The target was small ribosomal subunit protein bS6 from Planctomycetota.

Target sequence: MAERLYECMFLLDSGRYAQDPQGTEKIVQEILERCEAELVVSTPWQEGKLAYEIDGHRKGLHYLTYFKMDASQVTAFARICKLNEVVIRQLLLDHDEKLFSLLTQQVQPPESEESQEEPVAVGAGAEKSSTDDASSTEGDK

Starting nanobody, numbered sequentially along the chain: DVQLQASGGGSVQAGGSLRLSCVASQNISDFHNMGWYRQVPGSQRERVALIGYSNTRYAGSVEGRFTISRDNAKNSIYLQMNNLKPEDSAVYYCRAQSRYSYWGQGTQVTVSS

The two are predicted to dock like this:
Amino acid sequence: MAERLYECMFLLDSGRYAQDPQGTEKIVQEILERCEAELVVSTPWQEGKLAYEIDGHRKGLHYLTYFKMDASQVTAFARICKLNEVVIRQLLLDHDEKLFSLLTQQVQPPESEESQEEPVAVGAGAEKSSTDDASSTEGDK
Amino acid sequence: DVQLQASGGGSVQAGGSLRLSCVASQNISDFHNMGWYRQVPGSQRERVALIGYSNTRYAGSVEGRFTISRDNAKNSIYLQMNNLKPEDSAVYYCRAQSRYSYWGQGTQVTVSS
């Protein structure tokens, strides 16, 4: 209901990420789960040395996420991030729908093949509609 | 490339039950979450149920009637739908999320009064 569209740039422990990328991404998802957020897209953005040591870290991985979350969860989100050992810092921004759509489209997966399309109800049974698969969606699911 | 195959839809009378299945082409433990969504023509796709690492979540309109579950050995998730109502009629899609979303083909659910 009061769901908003968020961008969050996480600064993550890059040593942990290097050792276990999937496990580190799991930690980010678990934070989102605790806040009842729905991830739209995520990607490692940039890794590099920090200008100054932050909480004992001299390097970090910037990890970009876009997600939907109820605005009432913003304070809890910040607290959970602050208490999480893998998250060094986070920057949370909300966006209107138009900008969010544009930004999420520009973050294209390097590993996402062209099969990341909208679904098509082809195996649902019924007929093949037929009519035009072309008119429903382009093989684009 | 991730493929998801949804099945189990059909026609049922109000008050009846159906169980949807979604089989993934890879280990479902590789996804951060999976879930079920539904859509009627002309409307936006609506989130129905999610199953994550430790939690499940449901839309308010289905809570108490629908149950999402996961079977890692079969690379599948399920949606048990009980006490179905005509407003539950829609095409149901499964989704798996890692960095990106992957969607299955839909399966039609039709509930008659």

All structures and binding outcomes here were estimated by computation, and none was measured.

The first variant put aspartate in place of His32 in the binder's CDR1, and predicted affinity went down. Histidine had packed against the target's Glu25 and Gln29, whereas the variant could not be placed reliably. An acid beside that glutamate may have been repelled. The starting design remained the template for further mutations.

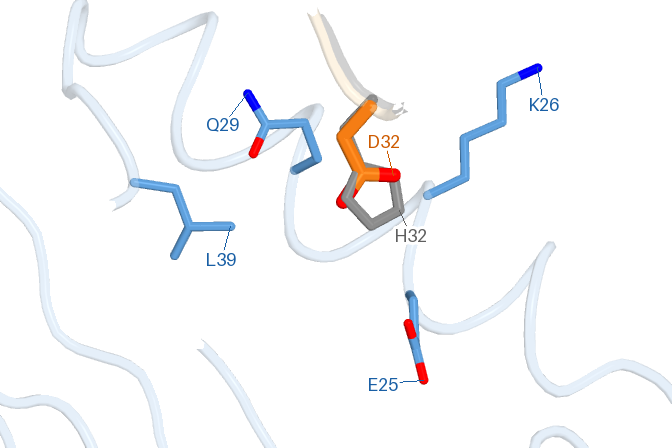
Aspartate in place of His32, overlaid on the template's pose near Glu25 and Gln29, with the old side chain gray, the new one orange and target residues blue. Only one of the repeated predictions is pictured each time, with dashes for its possible hydrogen bonds; the text counts only contacts that most of the models share.

With threonine in place of Ser54 and alanine in place of Arg99, the binder was predicted to be a looser partner. Ser54 had made a backbone hydrogen bond to the target's Glu33. Arg99 had engaged the target's Tyr17, Ser42 and Pro44 and formed a salt bridge with Glu25, which alanine cannot do. No dependable pose emerged, and neither mutation could be blamed alone.

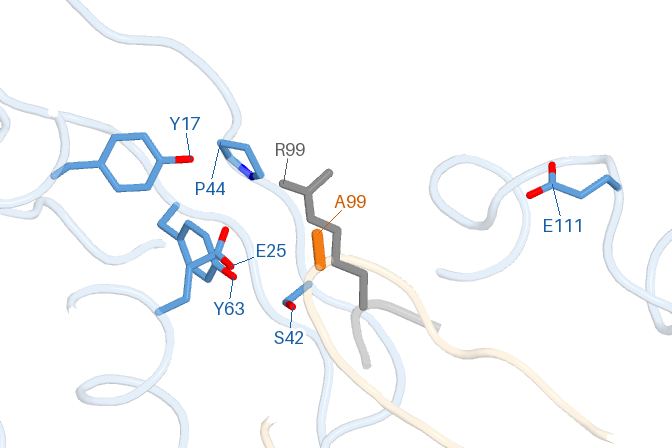
Alanine in place of Arg99, with target Tyr17, Glu25, Ser42 and Pro44.

Arginine in place of Ser54, in CDR2, improved modelled target engagement. Both residues made the same backbone hydrogen bond to the target's Glu33, so the contacts did not explain the gain, though a positive charge plausibly suited this acidic helix. This variant became the template.

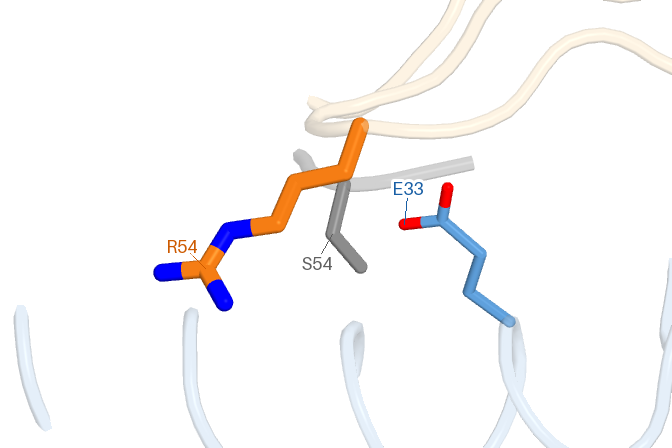
Arginine in place of Ser54, with target Glu33.

Serine in place of the binder's Tyr53 sent predicted binding far below the template's. The tyrosine had lain against the target's Lys26 and Glu30, with a backbone hydrogen bond to Glu33. The variant had no convincing pose, perhaps because serine was too small to cover that helix surface.

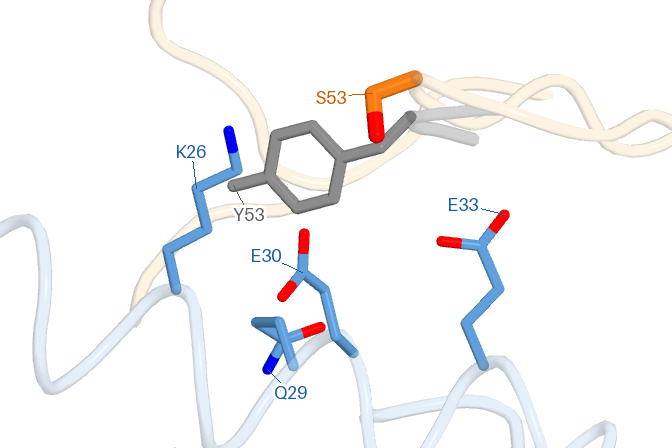
Serine in place of Tyr53, overlaid near target Lys26, Glu30 and Glu33.

For arginine in place of His32, predicted affinity fell sharply. The template's histidine had rested on the target's Gln29, and the variant's position was uncertain. Since aspartate had also fared poorly, the site seemed to favor a ring over a charge of either sign.

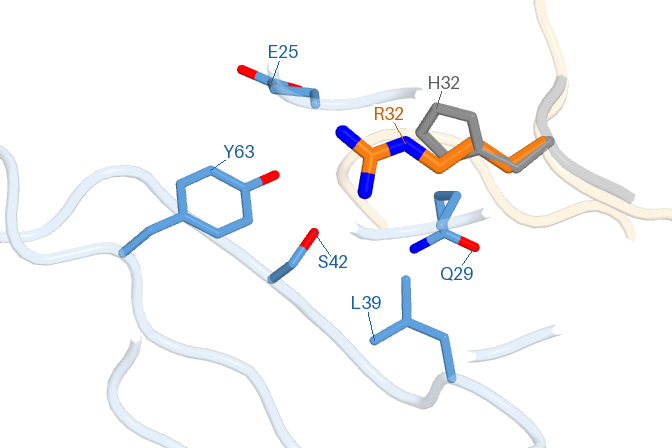
Arginine in place of His32, overlaid near target Glu25, Gln29 and Leu39.

A binder carrying methionine in place of Tyr53 and asparagine in place of Arg95 was expected to be a much looser partner. It lacked the ring that had met the target's Lys26 and Glu30, and the CDR3 charge that had paired with the target's Glu38. Either loss could have accounted for the absence of a reliable pose.

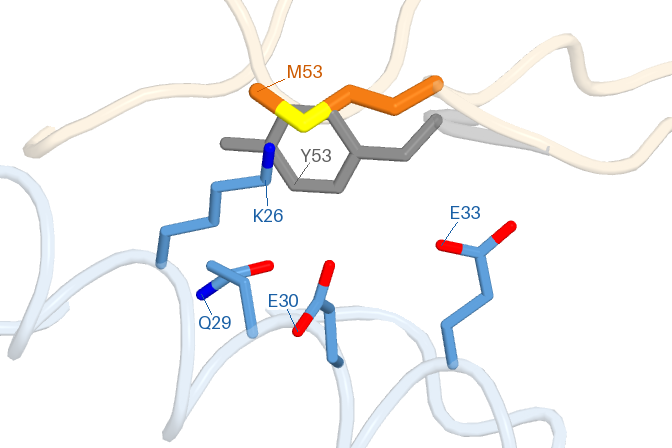
Methionine in place of Tyr53, overlaid near target Lys26, Glu30 and Glu33.

Isoleucine in place of Gly52, together with lysine in place of Tyr100, greatly reduced computed engagement and left the pose unresolved. Gly52 had only grazed the target's Glu33, while Tyr100 had packed against the target's Val41, Gln108 and Pro109. Isoleucine may have crowded CDR2, or lysine may have suited that largely nonpolar patch poorly.

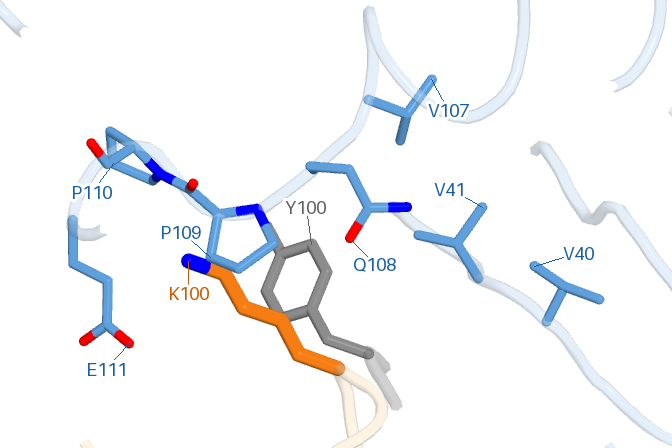
Lysine in place of Tyr100, overlaid near target Val41, Gln108 and Pro109.

With isoleucine in place of the binder's Arg99, predicted binding dropped steeply. Arginine had bonded to the target's Tyr17, Glu25 and Ser42 backbone, and packed on Pro44. No trustworthy pose remained. Like alanine, isoleucine lacked the reach and charge for the Glu25 salt bridge, a likely cause of the decline.

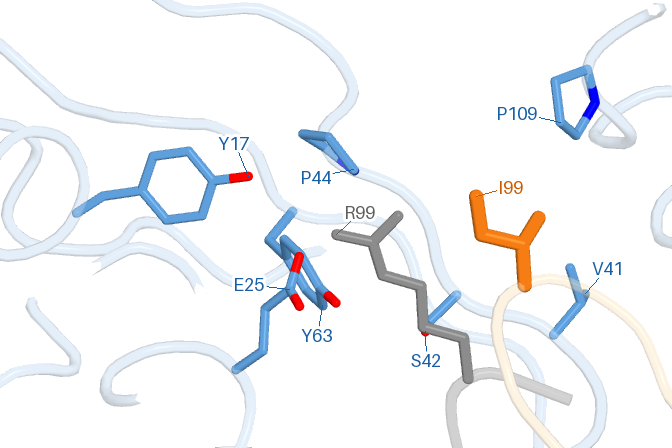
Isoleucine in place of Arg99, with target Tyr17, Glu25, Ser42 and Pro44.

Valine in place of Tyr53 lowered predicted affinity and gave no settled pose. The setback was smaller than with serine, but a short hydrophobic group apparently could not stand in for a broad ring across the target's Lys26 and Glu30.

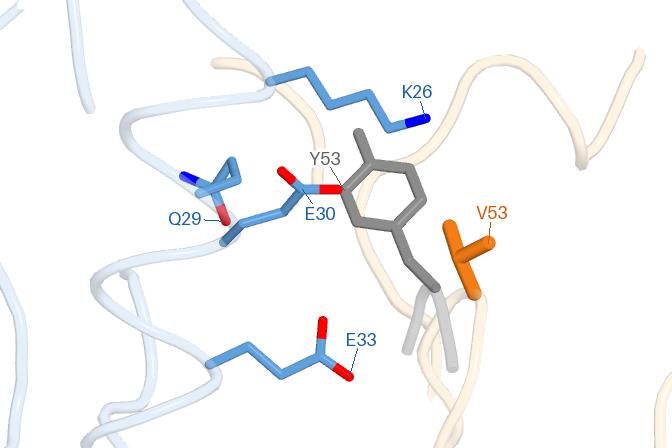
Valine in place of Tyr53, overlaid near target Lys26, Glu30 and Glu33.

Given histidine in place of Arg57 and valine in place of Ser98, the binder was modelled as a far looser partner. Arg57 had packed on the target's Glu36 and hydrogen-bonded to its backbone, while Ser98 had merely brushed the target's Leu39 and Ser42. The shorter histidine may have missed Glu36, but the pose was uncertain and the two effects were inseparable.

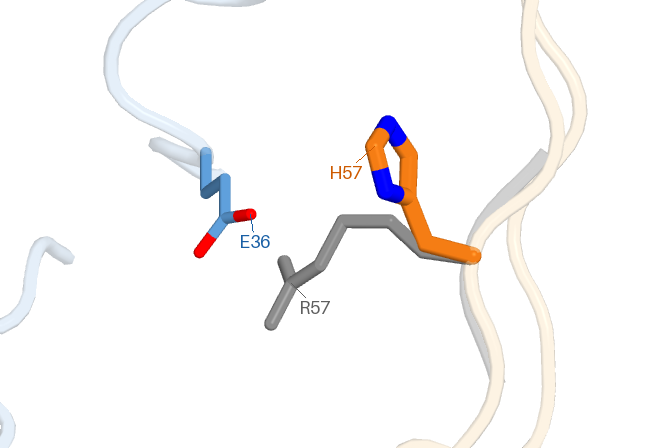
Histidine in place of Arg57, overlaid near target Glu36.

Lysine in place of Arg95 greatly improved predicted engagement. Arginine had packed and formed a salt bridge with the target's Glu38, and hydrogen-bonded to the Leu39 backbone. Lysine kept only the salt bridge, so the contacts did not account for the gain, although its slimmer tip may have fitted more easily. The mutation was carried forward.

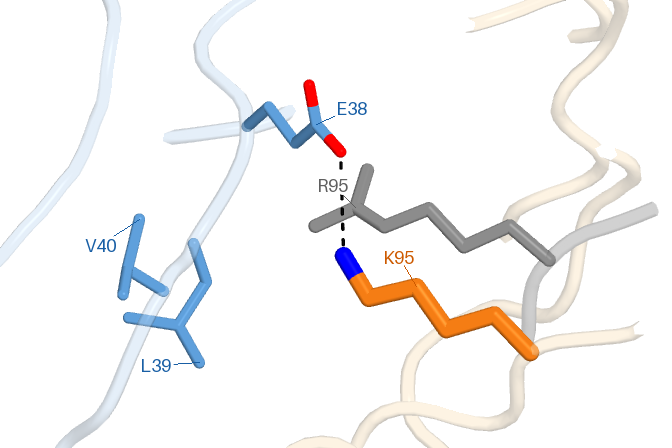
Lysine in place of Arg95, with target Glu38, Leu39 and Val40.

Phenylalanine in place of His32 and glutamine in place of Asn33 raised computed binding. Histidine had touched the target's Glu25 and Gln29, whereas phenylalanine packed against Gln29, Leu32, Glu33 and Leu39, reaching more hydrophobic surface. Asparagine had hardly met the target's Gln29, but the longer glutamine hydrogen-bonded to the backbone of Ala37 and Leu39. The pose shifted, and the binder's Tyr53 traded packing on Gln29 for a hydrogen bond. Either mutation or both could have helped, and both entered the template.

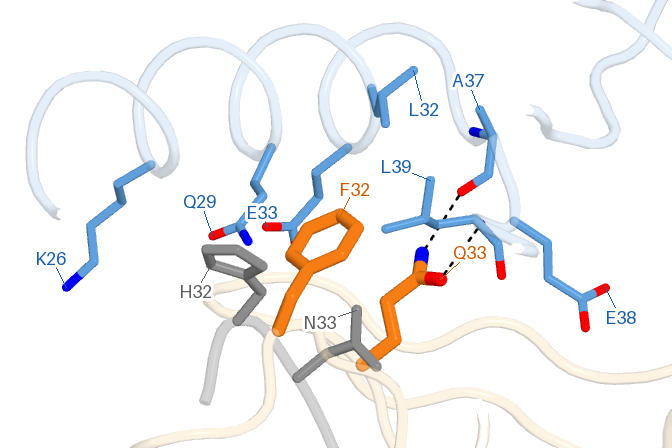
Phenylalanine and glutamine in place of His32 and Asn33, with target Gln29, Leu32, Ala37 and Leu39.

For phenylalanine in place of Leu50, predicted affinity was essentially flat. Both side chains packed on the target's Glu38, suggesting that the ring added little. The pose moved and the binder's Asn55 gained a hydrogen bond to the target's Glu33 backbone, to no evident benefit. The template kept leucine.

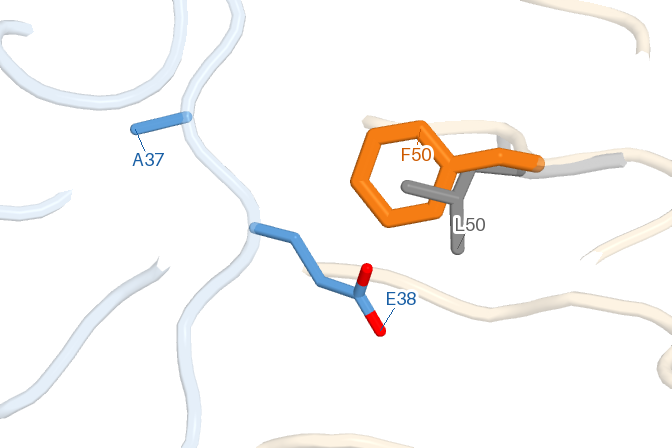
Phenylalanine in place of Leu50, with target Ala37 and Glu38.

Tyrosine in place of Arg57 made for a looser predicted partner. Arginine's packing and hydrogen bond at the target's Glu36 gave way to no consistent contact, and in the shifted pose the binder's Phe32 left the target's Leu32. This acidic loop seemed to prefer a long, flexible cation, and arginine stayed.

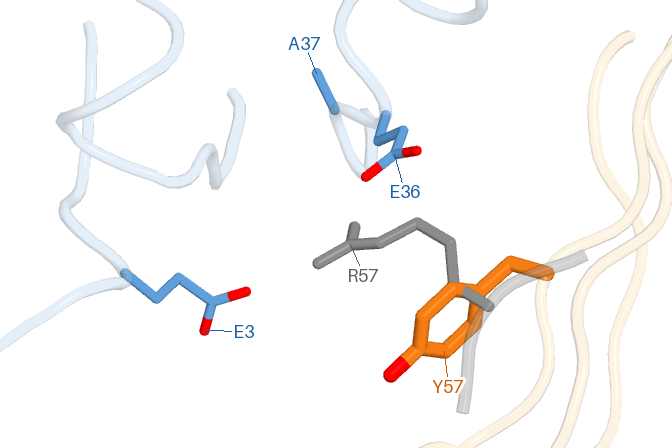
Tyrosine in place of Arg57, with target Glu3, Glu36 and Ala37.

Methionine in place of Asn55 improved modelled engagement. It retained the backbone hydrogen bond and packing at the target's Glu33 and also reached Glu36, while a shift in pose added packing between the binder's Tyr53 and Glu33. The longer side chain probably covered more of the glutamates' aliphatic stems. This variant became the template.

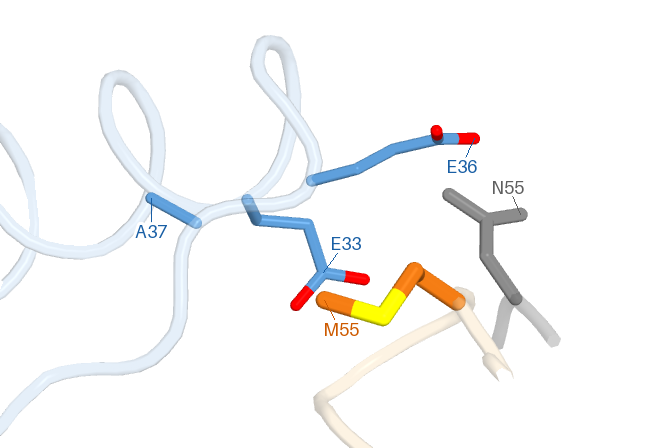
Methionine in place of Asn55, with target Glu33 and Glu36.

Tyrosine in place of Ser98 left predicted binding about level with the template's. Serine had scarcely reached the target's Leu39 and Ser42, whereas tyrosine hydrogen-bonded to Glu25 and packed on Gln29. The accompanying shift in pose may have offset these new contacts, and serine was retained.

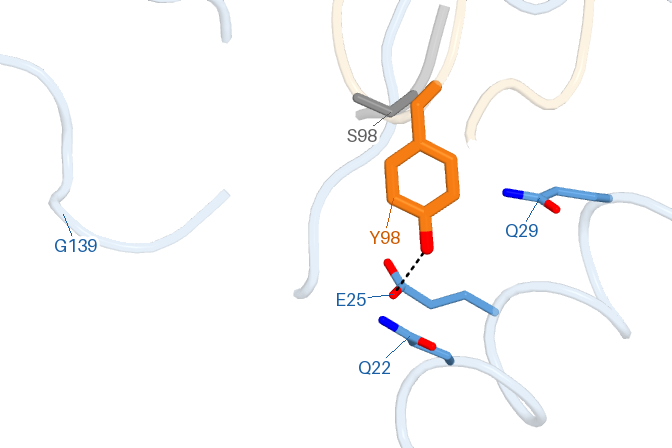
Tyrosine in place of Ser98, with target Glu25 and Gln29.

The best design overall carried Phe32, Gln33, Arg54, Met55 and Lys95. It had a confidently modelled interface and was predicted to bind far better than the starting nanobody.

Final sequence: DVQLQASGGGSVQAGGSLRLSCVASQNISDFFQMGWYRQVPGSQRERVALIGYRMTRYAGSVEGRFTISRDNAKNSIYLQMNNLKPEDSAVYYCKAQSRYSYWGQGTQVTVSS

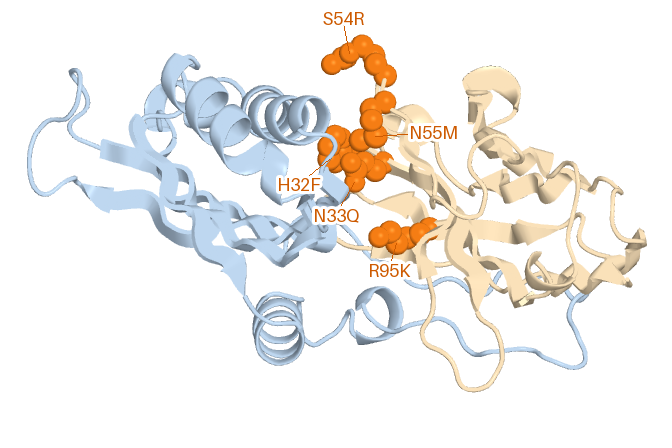
The final complex, with the target pale blue, the binder pale orange and the mutated side chains as orange spheres.

The predictions favored a binder that met this target's glutamates with long, positive side chains. In the final model, binder Lys95 paired with target Glu38, Arg99 with Glu25, Arg54 with Glu30 and Arg57 with Glu3. The binder's framework Arg45 and Arg47, never varied, added salt bridges. Shape also seemed to matter, since lysine clearly outdid arginine at position 95.

Along the target's helix from Lys26 to Glu33, the models favored tyrosine at binder position 53, methionine at 55, and phenylalanine at 32 paired with glutamine at 33 to bond the neighboring strand's backbone. Binder Tyr100 covered the target's Val41 and Pro109, though it was never tested alone. The predictions argued against charge at binder position 32, small residues at 53, and giving up arginine at 57 or 99, while larger rings at 50 and 98 brought no clear gain.